A binder for this site on a transcription factor zinc-finger domain-containing protein from the Nitrospinae/Tectomicrobia group faces a problem of mixed chemistry. A turn between two strands presents a phenylalanine right beside a glutamate. Burying an aromatic ring is generally favorable, whereas taking a carboxylate out of water is costly unless polar partners stand in for the solvent.

The target sequence is: MTADERRLLCPTCGMMIPIPDGTRPGDMFECPNCAGIMLRLGEKNGEEVLLPVQMISCPSCGERIPIDEETPVGTAVRHDGVDYVLTKEFGAFALEAV

The starting antibody Fv is: VH: QVQLQESGPGLVKPSETLSLTCAVSGYSDLSDFVVGWIRQPPGKGLEWIGSIDYGGSTFYNPSLKSRVTISVDTSKNQFSLKLSSVTAADTAVYYCAGRNKGNRKKVNWGQGTLVTVSS VL: QSVLTQPPSVSAAPGQKVTISCSGSSSNIGSGFVSWYQQLPGTAPKRLIYDYNKRSSGIPDRFSGSKSGTSATLGITGLQTGDEADYYCGTDDEDKDYVFGGGTKLEIK

A model of the two together, with the target as the first chain:
Amino acid sequence: MTADERRLLCPTCGMMIPIPDGTRPGDMFECPNCAGIMLRLGEKNGEEVLLPVQMISCPSCGERIPIDEETPVGTAVRHDGVDYVLTKEFGAFALEAV
Amino acid sequence: QVQLQESGPGLVKPSETLSLTCAVSGYSDLSDFVVGWIRQPPGKGLEWIGSIDYGGSTFYNPSLKSRVTISVDTSKNQFSLKLSSVTAADTAVYYCAGRNKGNRKKVNWGQGTLVTVSS
Amino acid sequence: QSVLTQPPSVSAAPGQKVTISCSGSSSNIGSGFVSWYQQLPGTAPKRLIYDYNKRSSGIPDRFSGSKSGTSATLGITGLQTGDEADYYCGTDDEDKDYVFGGGTKLEIK
Repeated sequence: MTADERRLLCPTCGMMIPIPDGTRPGDMFECPNCAGIMLRLGEKNGEEVLLPVQMISCPSCGERIPIDEETPVGTAVRHDGVDYVLTKEFGAFALEAV
Repeated sequence: QVQLQESGPGLVKPSETLSLTCAVSGYSDLSDFVVGWIRQPPGKGLEWIGSIDYGGSTFYNPSLKSRVTISVDTSKNQFSLKLSSVTAADTAVYYCAGRNKGNRKKVNWGQGTLVTVSS
Repeated sequence: QSVLTQPPSVSAAPGQKVTISCSGSSSNIGSGFVSWYQQLPGTAPKRLIYDYNKRSSGIPDRFSGSKSGTSATLGITGLQTGDEADYYCGTDDEDKDYVFGGGTKLEIK
């Protein structure tokens, strides 16, 4: 890692991690320090931040759906032609078909 | 069939760390799985401690968060609970319970393990 | 306030029906979804109902759930002696993430 490499705080592990070259706002990438943790490059108060993302398998087709952790319960989620509502159980997200 | 089994010491001294493991078997797809830890003091109600998904994202009961660490070892399909600085108030049956995020029709519970905090 | 309130006990005869209430607030039941758990004596809990009215796999239809405002209700019809257990509601909460009610002991007399 060079001293000029862009780095931002991972909210999950607390480490300053490098942002992959070519990453644009809204893009996701895996935290290199905490394997399996997905992050989205976002913005808060005019500054770039990393936002944690849960990956949830679509009940209909099995594809992984990215859901930002800040997404409210009750939010509509549409995937593969099926409408879902976002719920929680034991603190973790779940999808319920509408 | 999916099965969950708690294991760990049944007796822990005050001020030490309670450490439990939940072993999960009978799986074909773990990528969507979540394990929650729930405890129940003898004769009392249920308390959610925290949860972790297979990708390592954690969710903690705010009243316990400063003392709790939950982790997953994906190479062993094992989920771990550590609760530091224990007191007699932490004496309880500890359960792990697992579910998928997308297929919500079933929650699998372990049988529970009693942990007693005593000198 | 953010605590889910259940009656401590209810009783009924075999073959009858019973309801168990769970009172919450706008920060939990009012904006979220409710699960119901059965704990038979000496056993782990079992989830009966999720998302306030959906039955878990293998749960007979004599167990039902509903929600109105900030309260939820578990209904059990055709009571059997094997239904004698503790029953808990649980839901997501804006401040505490996940909370359980205090439990209701169902006695079959």

All structures and outcomes here come from a structural model, so they are plausible predictions that no experiment has checked. Binder residues are marked HC (heavy chain) or LC (light chain) and numbered sequentially along each chain.

At the start, target Phe90 lies against HC Ile38, Trp48, Ser51 and Trp109 and LC Tyr37, Tyr98 and Phe100. Target Glu89 forms salt bridges with HC Arg99, HC Arg104 and LC Arg47. Each candidate is built on and compared with the best design so far, called the reference, and its replacements carry forward only if it becomes the new reference.

The first candidate changes HC serine 51 to tryptophan in CDR-H2 and HC alanine 97 to tryptophan in CDR-H3, and is predicted to be strongly deleterious. The serine rests against target Phe90 and hydrogen-bonds to its backbone, while the alanine grazes the same residue. The candidate has no reliable modelled placement, perhaps because two indoles leave too little room for the target's ring.

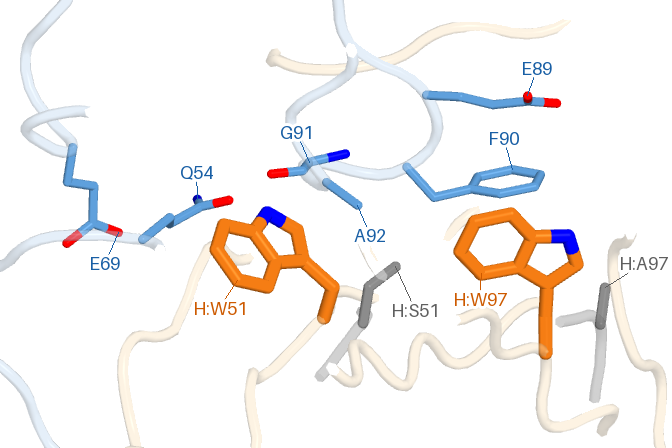
Tryptophans at HC 51 and 97 are shown near target Glu89, Phe90 and Gly91, with old side chains gray, new ones orange and target residues blue. Here and below, any dashes link polar atoms that lie close in one sampled model; a bond that most other predictions lack is treated as absent in the text.

Changing HC valine 107 to tyrosine in CDR-H3 and LC tyrosine 98 to arginine in CDR-L3 is predicted to be strongly deleterious. The valine only brushes target Glu89, but the original tyrosine lies against both Glu89 and Phe90. No dependable complex emerges. Putting a charge beside the target's ring could be responsible, as could the added bulk at HC 107.

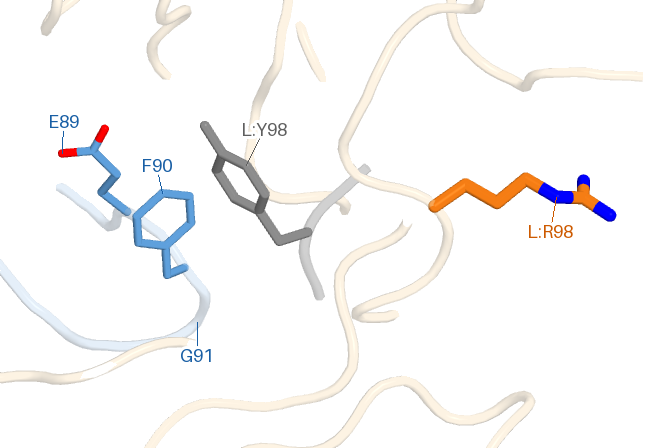
LC tyrosine 98 to arginine is overlaid on the reference pose beside target Glu89, Phe90 and Gly91.

HC aspartate 32 to asparagine in CDR-H1, paired with HC lysine 101 to alanine in CDR-H3, is predicted to be deleterious. The asparagine still hydrogen-bonds to target Ser57, but alanine loses the lysine's packing against target Ile56. A hydrogen bond from LC Ser35 to target Glu89 also disappears, and either loss may matter.

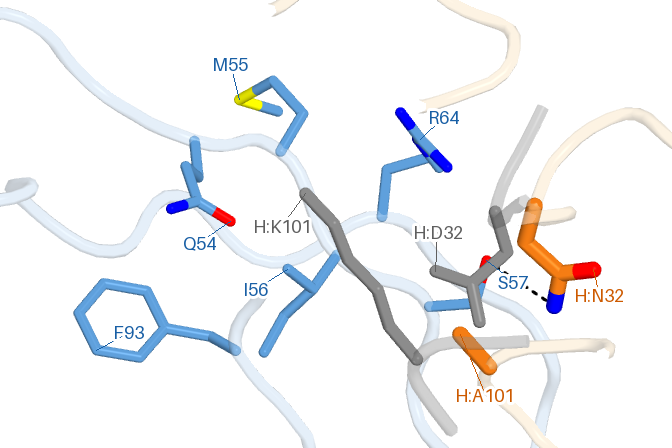
The new HC Asn32 and Ala101 appear with target Ile56, Ser57 and Phe93.

For HC serine 31 to alanine in CDR-H1 with LC phenylalanine 33 to isoleucine in CDR-L1, the predicted effect is deleterious. The serine is peripheral, whereas the phenylalanine covers target Val73 and Thr87. A branched side chain may cover them less well than a flat ring, although the new arrangement is too uncertain to tell.

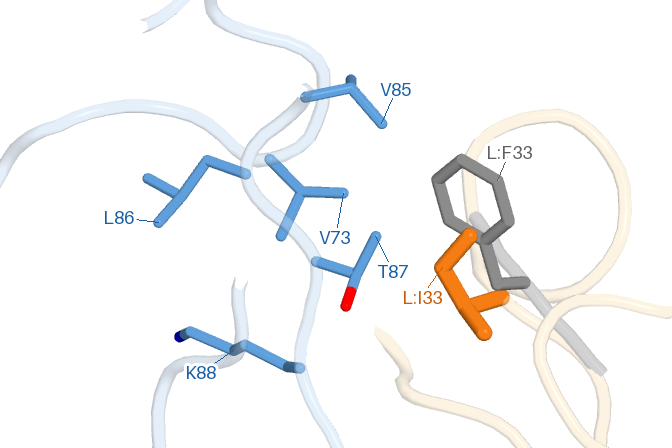
LC phenylalanine 33 to isoleucine is overlaid on the reference pose near target Val73, Val85 and Thr87.

Together, HC serine 57 to lysine in CDR-H2 and LC tyrosine 50 to arginine in the framework are predicted to be neutral. Two marginal contacts give way to salt bridges, the lysine's with target Glu69 and the arginine's with target Glu96. These ion pairs may only just repay the cost of shedding water.

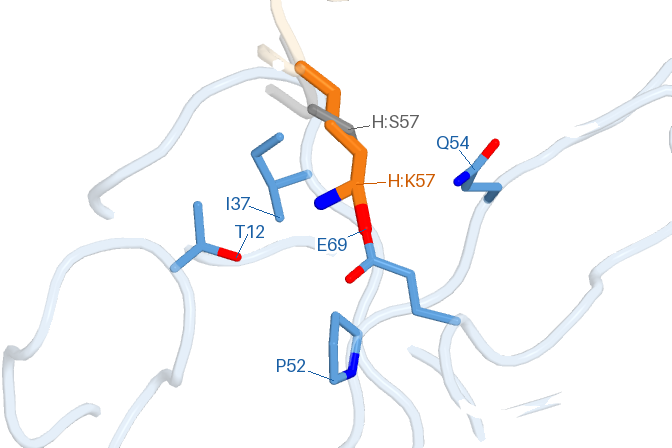
HC serine 57 to lysine is drawn with target Ile37 and Glu69.

A neutral result is predicted for HC serine 57 to glycine with HC lysine 101 to phenylalanine. The glycine stays marginal, while the ring spreads over target Ile56, Ser57 and Ala94. However, HC Asp32 lets go of target Ser57 and HC Arg104 loses its hydrogen bond to target Thr87, so gains and losses plausibly cancel.

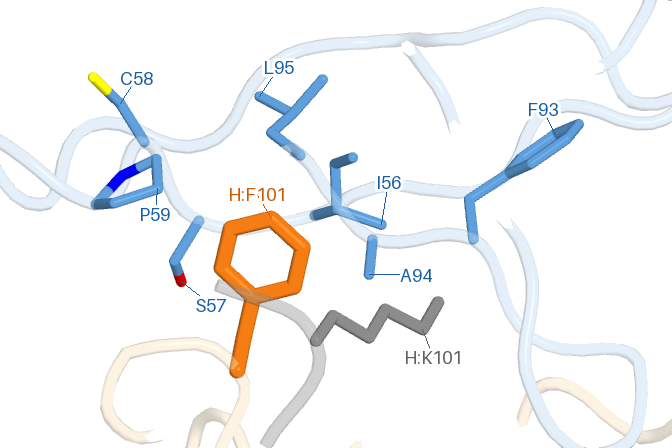
HC lysine 101 to phenylalanine is shown with target Ile56, Ser57 and Ala94.

Changing HC serine 51 to tyrosine and HC alanine 97 to isoleucine is predicted to be strongly deleterious. As with the tryptophans, the complex cannot be placed with confidence. Both pairs enlarge small residues bordering target Phe90, which suggests crowding without showing which position is responsible.

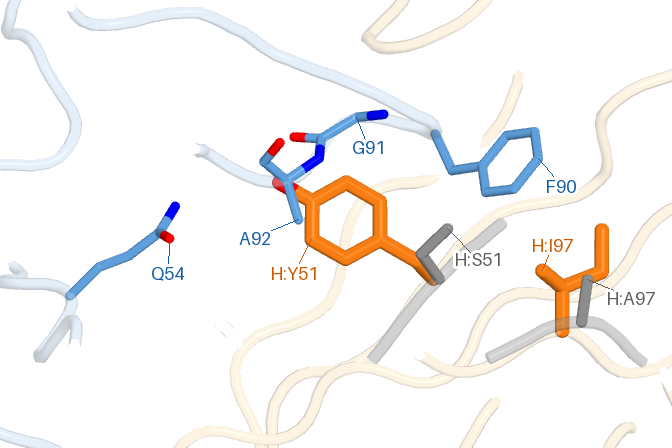
The new HC Tyr51 and Ile97 are overlaid on the reference pose around target Phe90 and Gly91.

Changing HC lysine 101 to arginine and HC valine 107 to glutamine is predicted to be beneficial. Arginine keeps the packing against target Ile56 and adds hydrogen bonds to the backbone of target Met55 and Phe93. Glutamine hydrogen-bonds to target Glu89, which valine's side chain cannot do. HC Arg104 also gains a salt bridge to target Glu96, though HC Asp32 loses its packing and backbone bond at target Ser57. Either replacement may supply the benefit, and both enter the new reference.

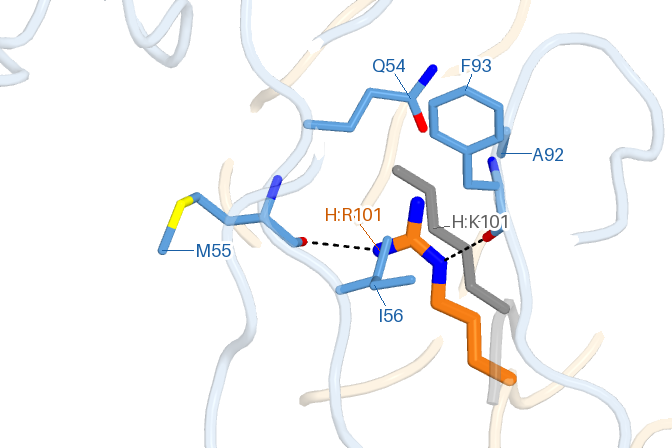
HC lysine 101 to arginine is shown with target Met55, Ile56 and Phe93.

HC serine 57 to glycine, combined with LC aspartate 92 to glycine in CDR-L3, is predicted to be strongly deleterious. In the reference, the serine now hydrogen-bonds to the backbone of target Gly36, and the aspartate leans on target Lys88. The candidate's placement is unreliable, possibly because glycines remove both side chains and loosen the loops.

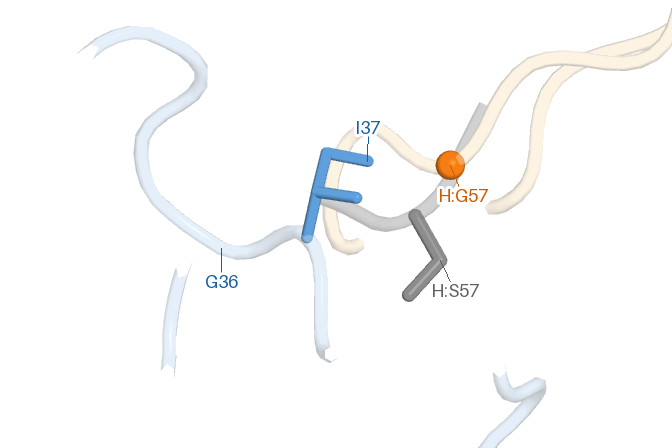
HC serine 57 to glycine appears beside target Gly36 and Ile37.

On its own, LC aspartate 92 to glutamate is predicted to be neutral. The longer side chain keeps its charge and its contact with target Lys88, and also reaches target Val73, which apparently adds little.

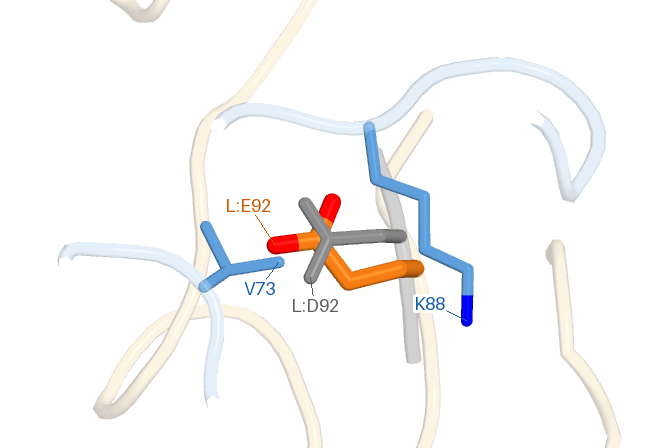
LC aspartate 92 to glutamate is drawn with target Val73 and Lys88.

For LC glycine 32 to tyrosine in CDR-L1 with LC aspartate 92 to asparagine, the predicted effect is beneficial. Tyrosine covers target Val73 and Lys88, where glycine offers almost nothing. Asparagine, which unlike aspartate has a side-chain donor, hydrogen-bonds to the backbone of target Lys88 and Gly91. HC Arg101 gains backbone bonds to target Cys58 and Pro59, while HC Asp32, Val34 and Ser57 lose contacts. The gains seem to prevail, and this candidate becomes the reference.

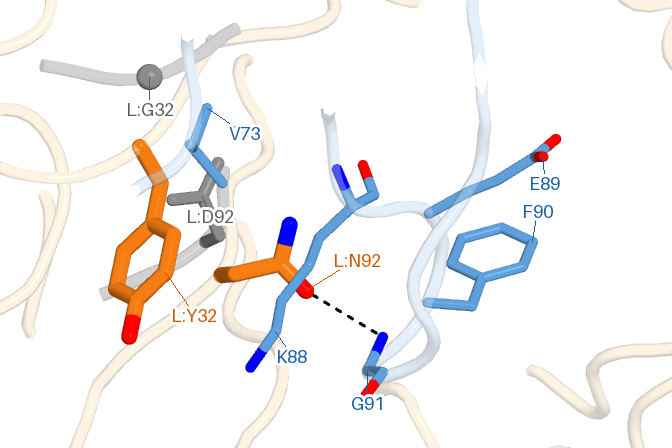
The new LC Tyr32 and Asn92 appear with target Val73, Lys88 and Gly91.

A candidate carrying HC glycine 102 to phenylalanine in CDR-H3 and LC aspartate 51 to isoleucine in CDR-L2 is predicted to be strongly deleterious. Isoleucine removes a like charge near target Glu96, but cannot keep the aspartate's hydrogen bond to target Thr87. Phenylalanine may crowd the loop near target Pro59. Without a trustworthy pose, both explanations remain tentative.

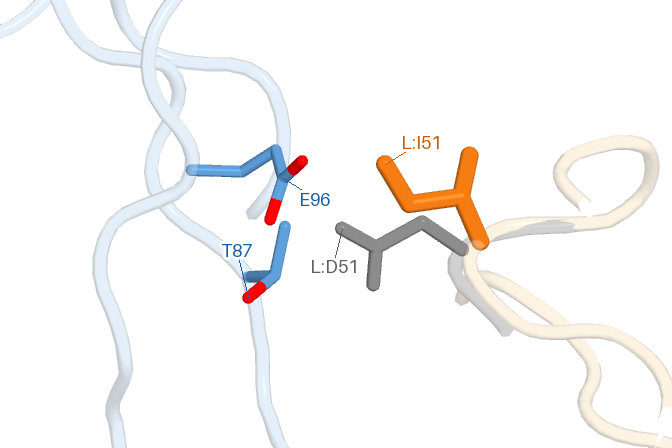
LC aspartate 51 to isoleucine is shown with target Thr87 and Glu96.

LC tyrosine 50 to asparagine and LC asparagine 92 to tyrosine are jointly predicted to be deleterious. LC Asn50 gains a hydrogen bond to target Glu96, and LC Tyr92 lies against target Val73 and Lys88. Yet the bonds to the backbone of target Lys88 and Gly91 vanish, the binder shifts, and HC Arg101 loses backbone bonds too. The new contacts apparently fail to compensate.

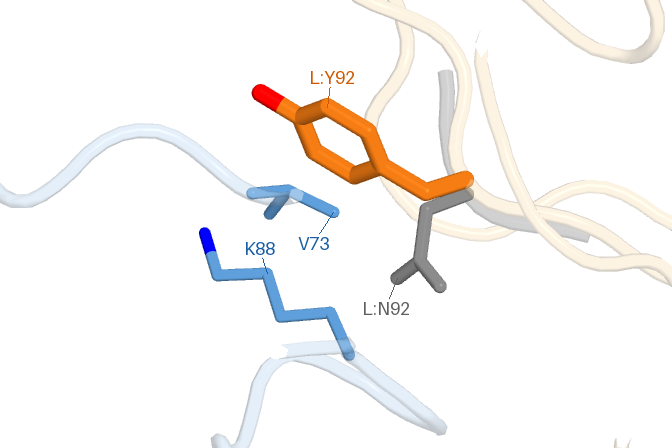
LC asparagine 92 to tyrosine is shown near target Val73 and Lys88, with the reference binder overlaid on the new pose.

The single replacement of HC arginine 99 to tyrosine in CDR-H3 is predicted to be beneficial. A salt bridge to target Glu89 gives way to a hydrogen bond with its backbone, and packing there persists. HC Val34 and Ser51 settle against target Ala92 and Phe90, and HC Asp32 regains its bond to target Ser57, although HC Arg101 releases target Cys58 and Pro59. With other arginines serving the glutamate, fit may matter more here than charge. The tyrosine joins the reference.

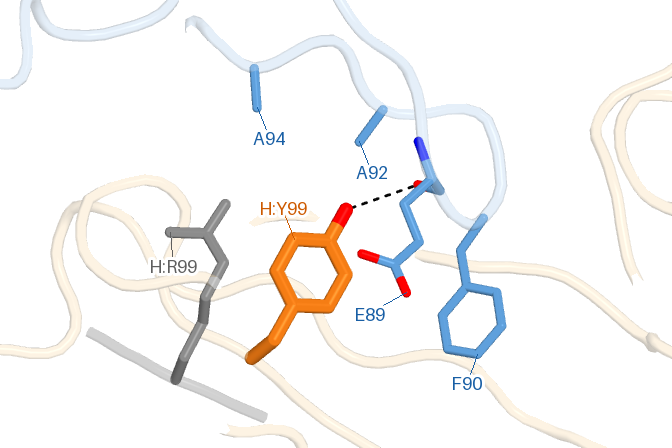
HC arginine 99 to tyrosine is drawn with target Glu89, Phe90 and Ala92.

Changing HC arginine 104 to lysine in CDR-H3 and LC aspartate 51 to glutamate is predicted to be strongly deleterious. Lysine hydrogen-bonds to target Thr87 but loses the arginine's salt bridges to target Glu89 and Glu96. The new glutamate gives up target Thr87 while staying near the negative charge of Glu96. Since both charges are conserved, side-chain geometry is the likely cause.

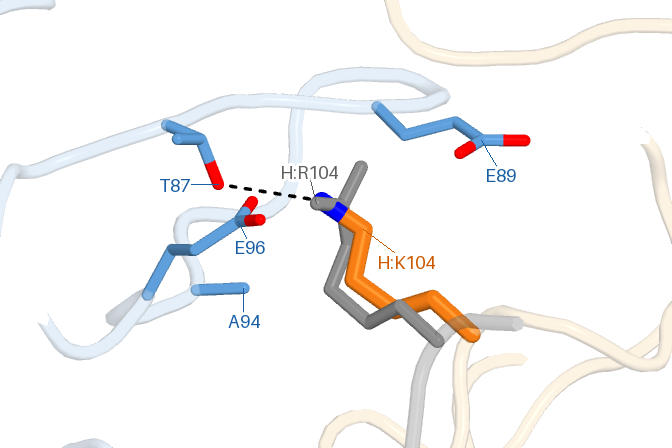
HC arginine 104 to lysine appears with target Thr87, Glu89 and Glu96.

LC tyrosine 32 to lysine with LC tyrosine 50 to valine is also predicted to be strongly deleterious. The lysine keeps contact with target Val73 but not Lys88, which may repel it. The valine hardly meets the target, and HC Arg104 loses its salt bridge to target Glu96, so indirect effects may contribute.

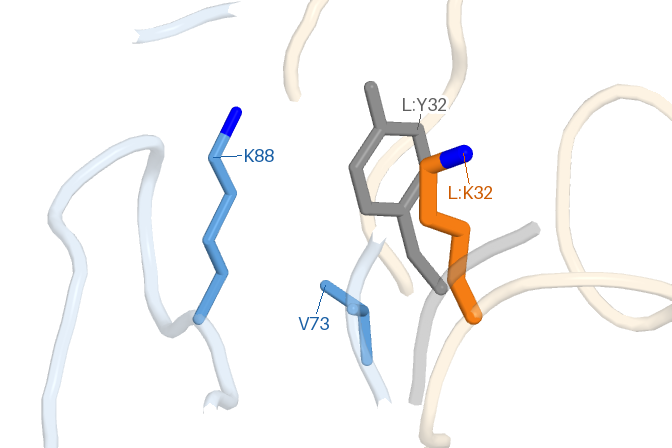
LC tyrosine 32 to lysine is shown beside target Val73 and Lys88.

For HC aspartate 32 to asparagine with LC tyrosine 52 to asparagine in CDR-L2, the prediction is neutral. HC 32 loses its hydrogen bond to target Ser57, which suggests that this bond is dispensable. LC 52 makes no lasting contact in either form.

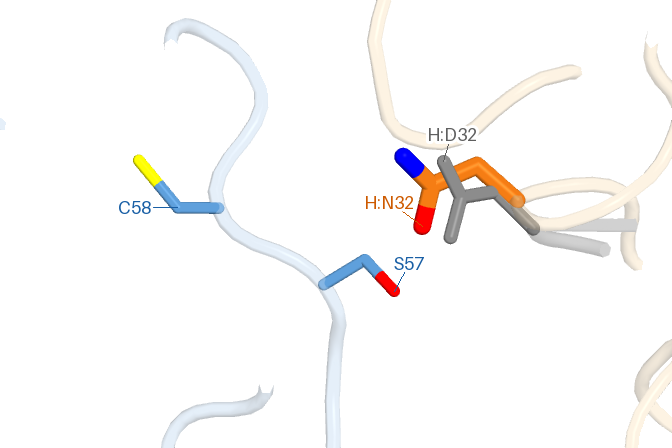
HC aspartate 32 to asparagine is drawn with target Ser57 and Cys58.

HC lysine 105 to serine in CDR-H3 and LC tyrosine 32 to asparagine are together predicted to be neutral. HC 105 has no stable contact before or after, and the asparagine only skims target Val73 and Lys88. The contacts do not explain why losing the ring's packing is tolerated, but the result cautions against crediting that tyrosine for the earlier gain.

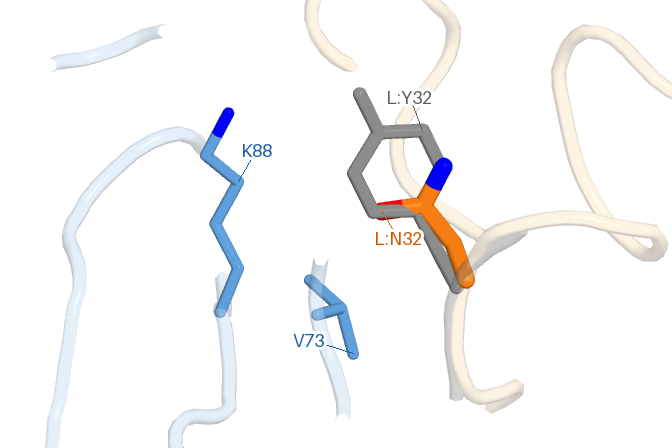
LC tyrosine 32 to asparagine appears beside target Val73 and Lys88.

The best design overall is: VH: QVQLQESGPGLVKPSETLSLTCAVSGYSDLSDFVVGWIRQPPGKGLEWIGSIDYGGSTFYNPSLKSRVTISVDTSKNQFSLKLSSVTAADTAVYYCAGYNRGNRKKQNWGQGTLVTVSS VL: QSVLTQPPSVSAAPGQKVTISCSGSSSNIGSYFVSWYQQLPGTAPKRLIYDYNKRSSGIPDRFSGSKSGTSATLGITGLQTGDEADYYCGTNDEDKDYVFGGGTKLEIK

It carries HC Tyr99, Arg101 and Gln107 with LC Tyr32 and Asn92. Together these replacements are predicted to be strongly beneficial relative to the start, and the modelled interface is moderately confident.

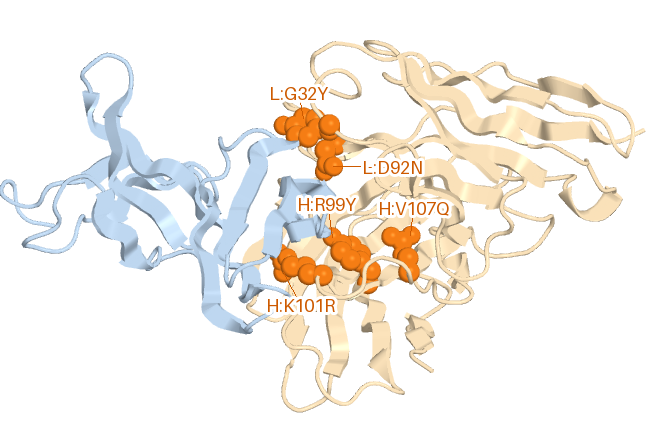
The whole final complex shows the target in pale blue and the binder in pale orange, with side chains that differ from the start as orange spheres.

The predictions favor a binder that encloses target Phe90 with hydrophobic side chains, such as HC Ile38, HC Trp48 and LC Tyr98, while HC 51 and 97 stay small. Target Glu89 is best served by arginines at HC 104 and LC 47, an amide at HC 107 and a tyrosine at HC 99, the only replacement whose benefit is isolated. Target Glu96 pairs with HC Arg104 and LC Lys54. Around this core, the favored side chains hydrogen-bond to the target's backbone, as HC Arg101 and LC Asn92 do, or meet target Thr87, as LC Phe33 and Asp51 do.

The replacements to avoid are known only from pairs: bulk or charge around target Phe90, glycines at both HC 57 and LC 92, lysine at LC 32 beside target Lys88, and even charge-preserving swaps at HC 104 and LC 51. Extra salt bridges at the rim bring no predicted gain.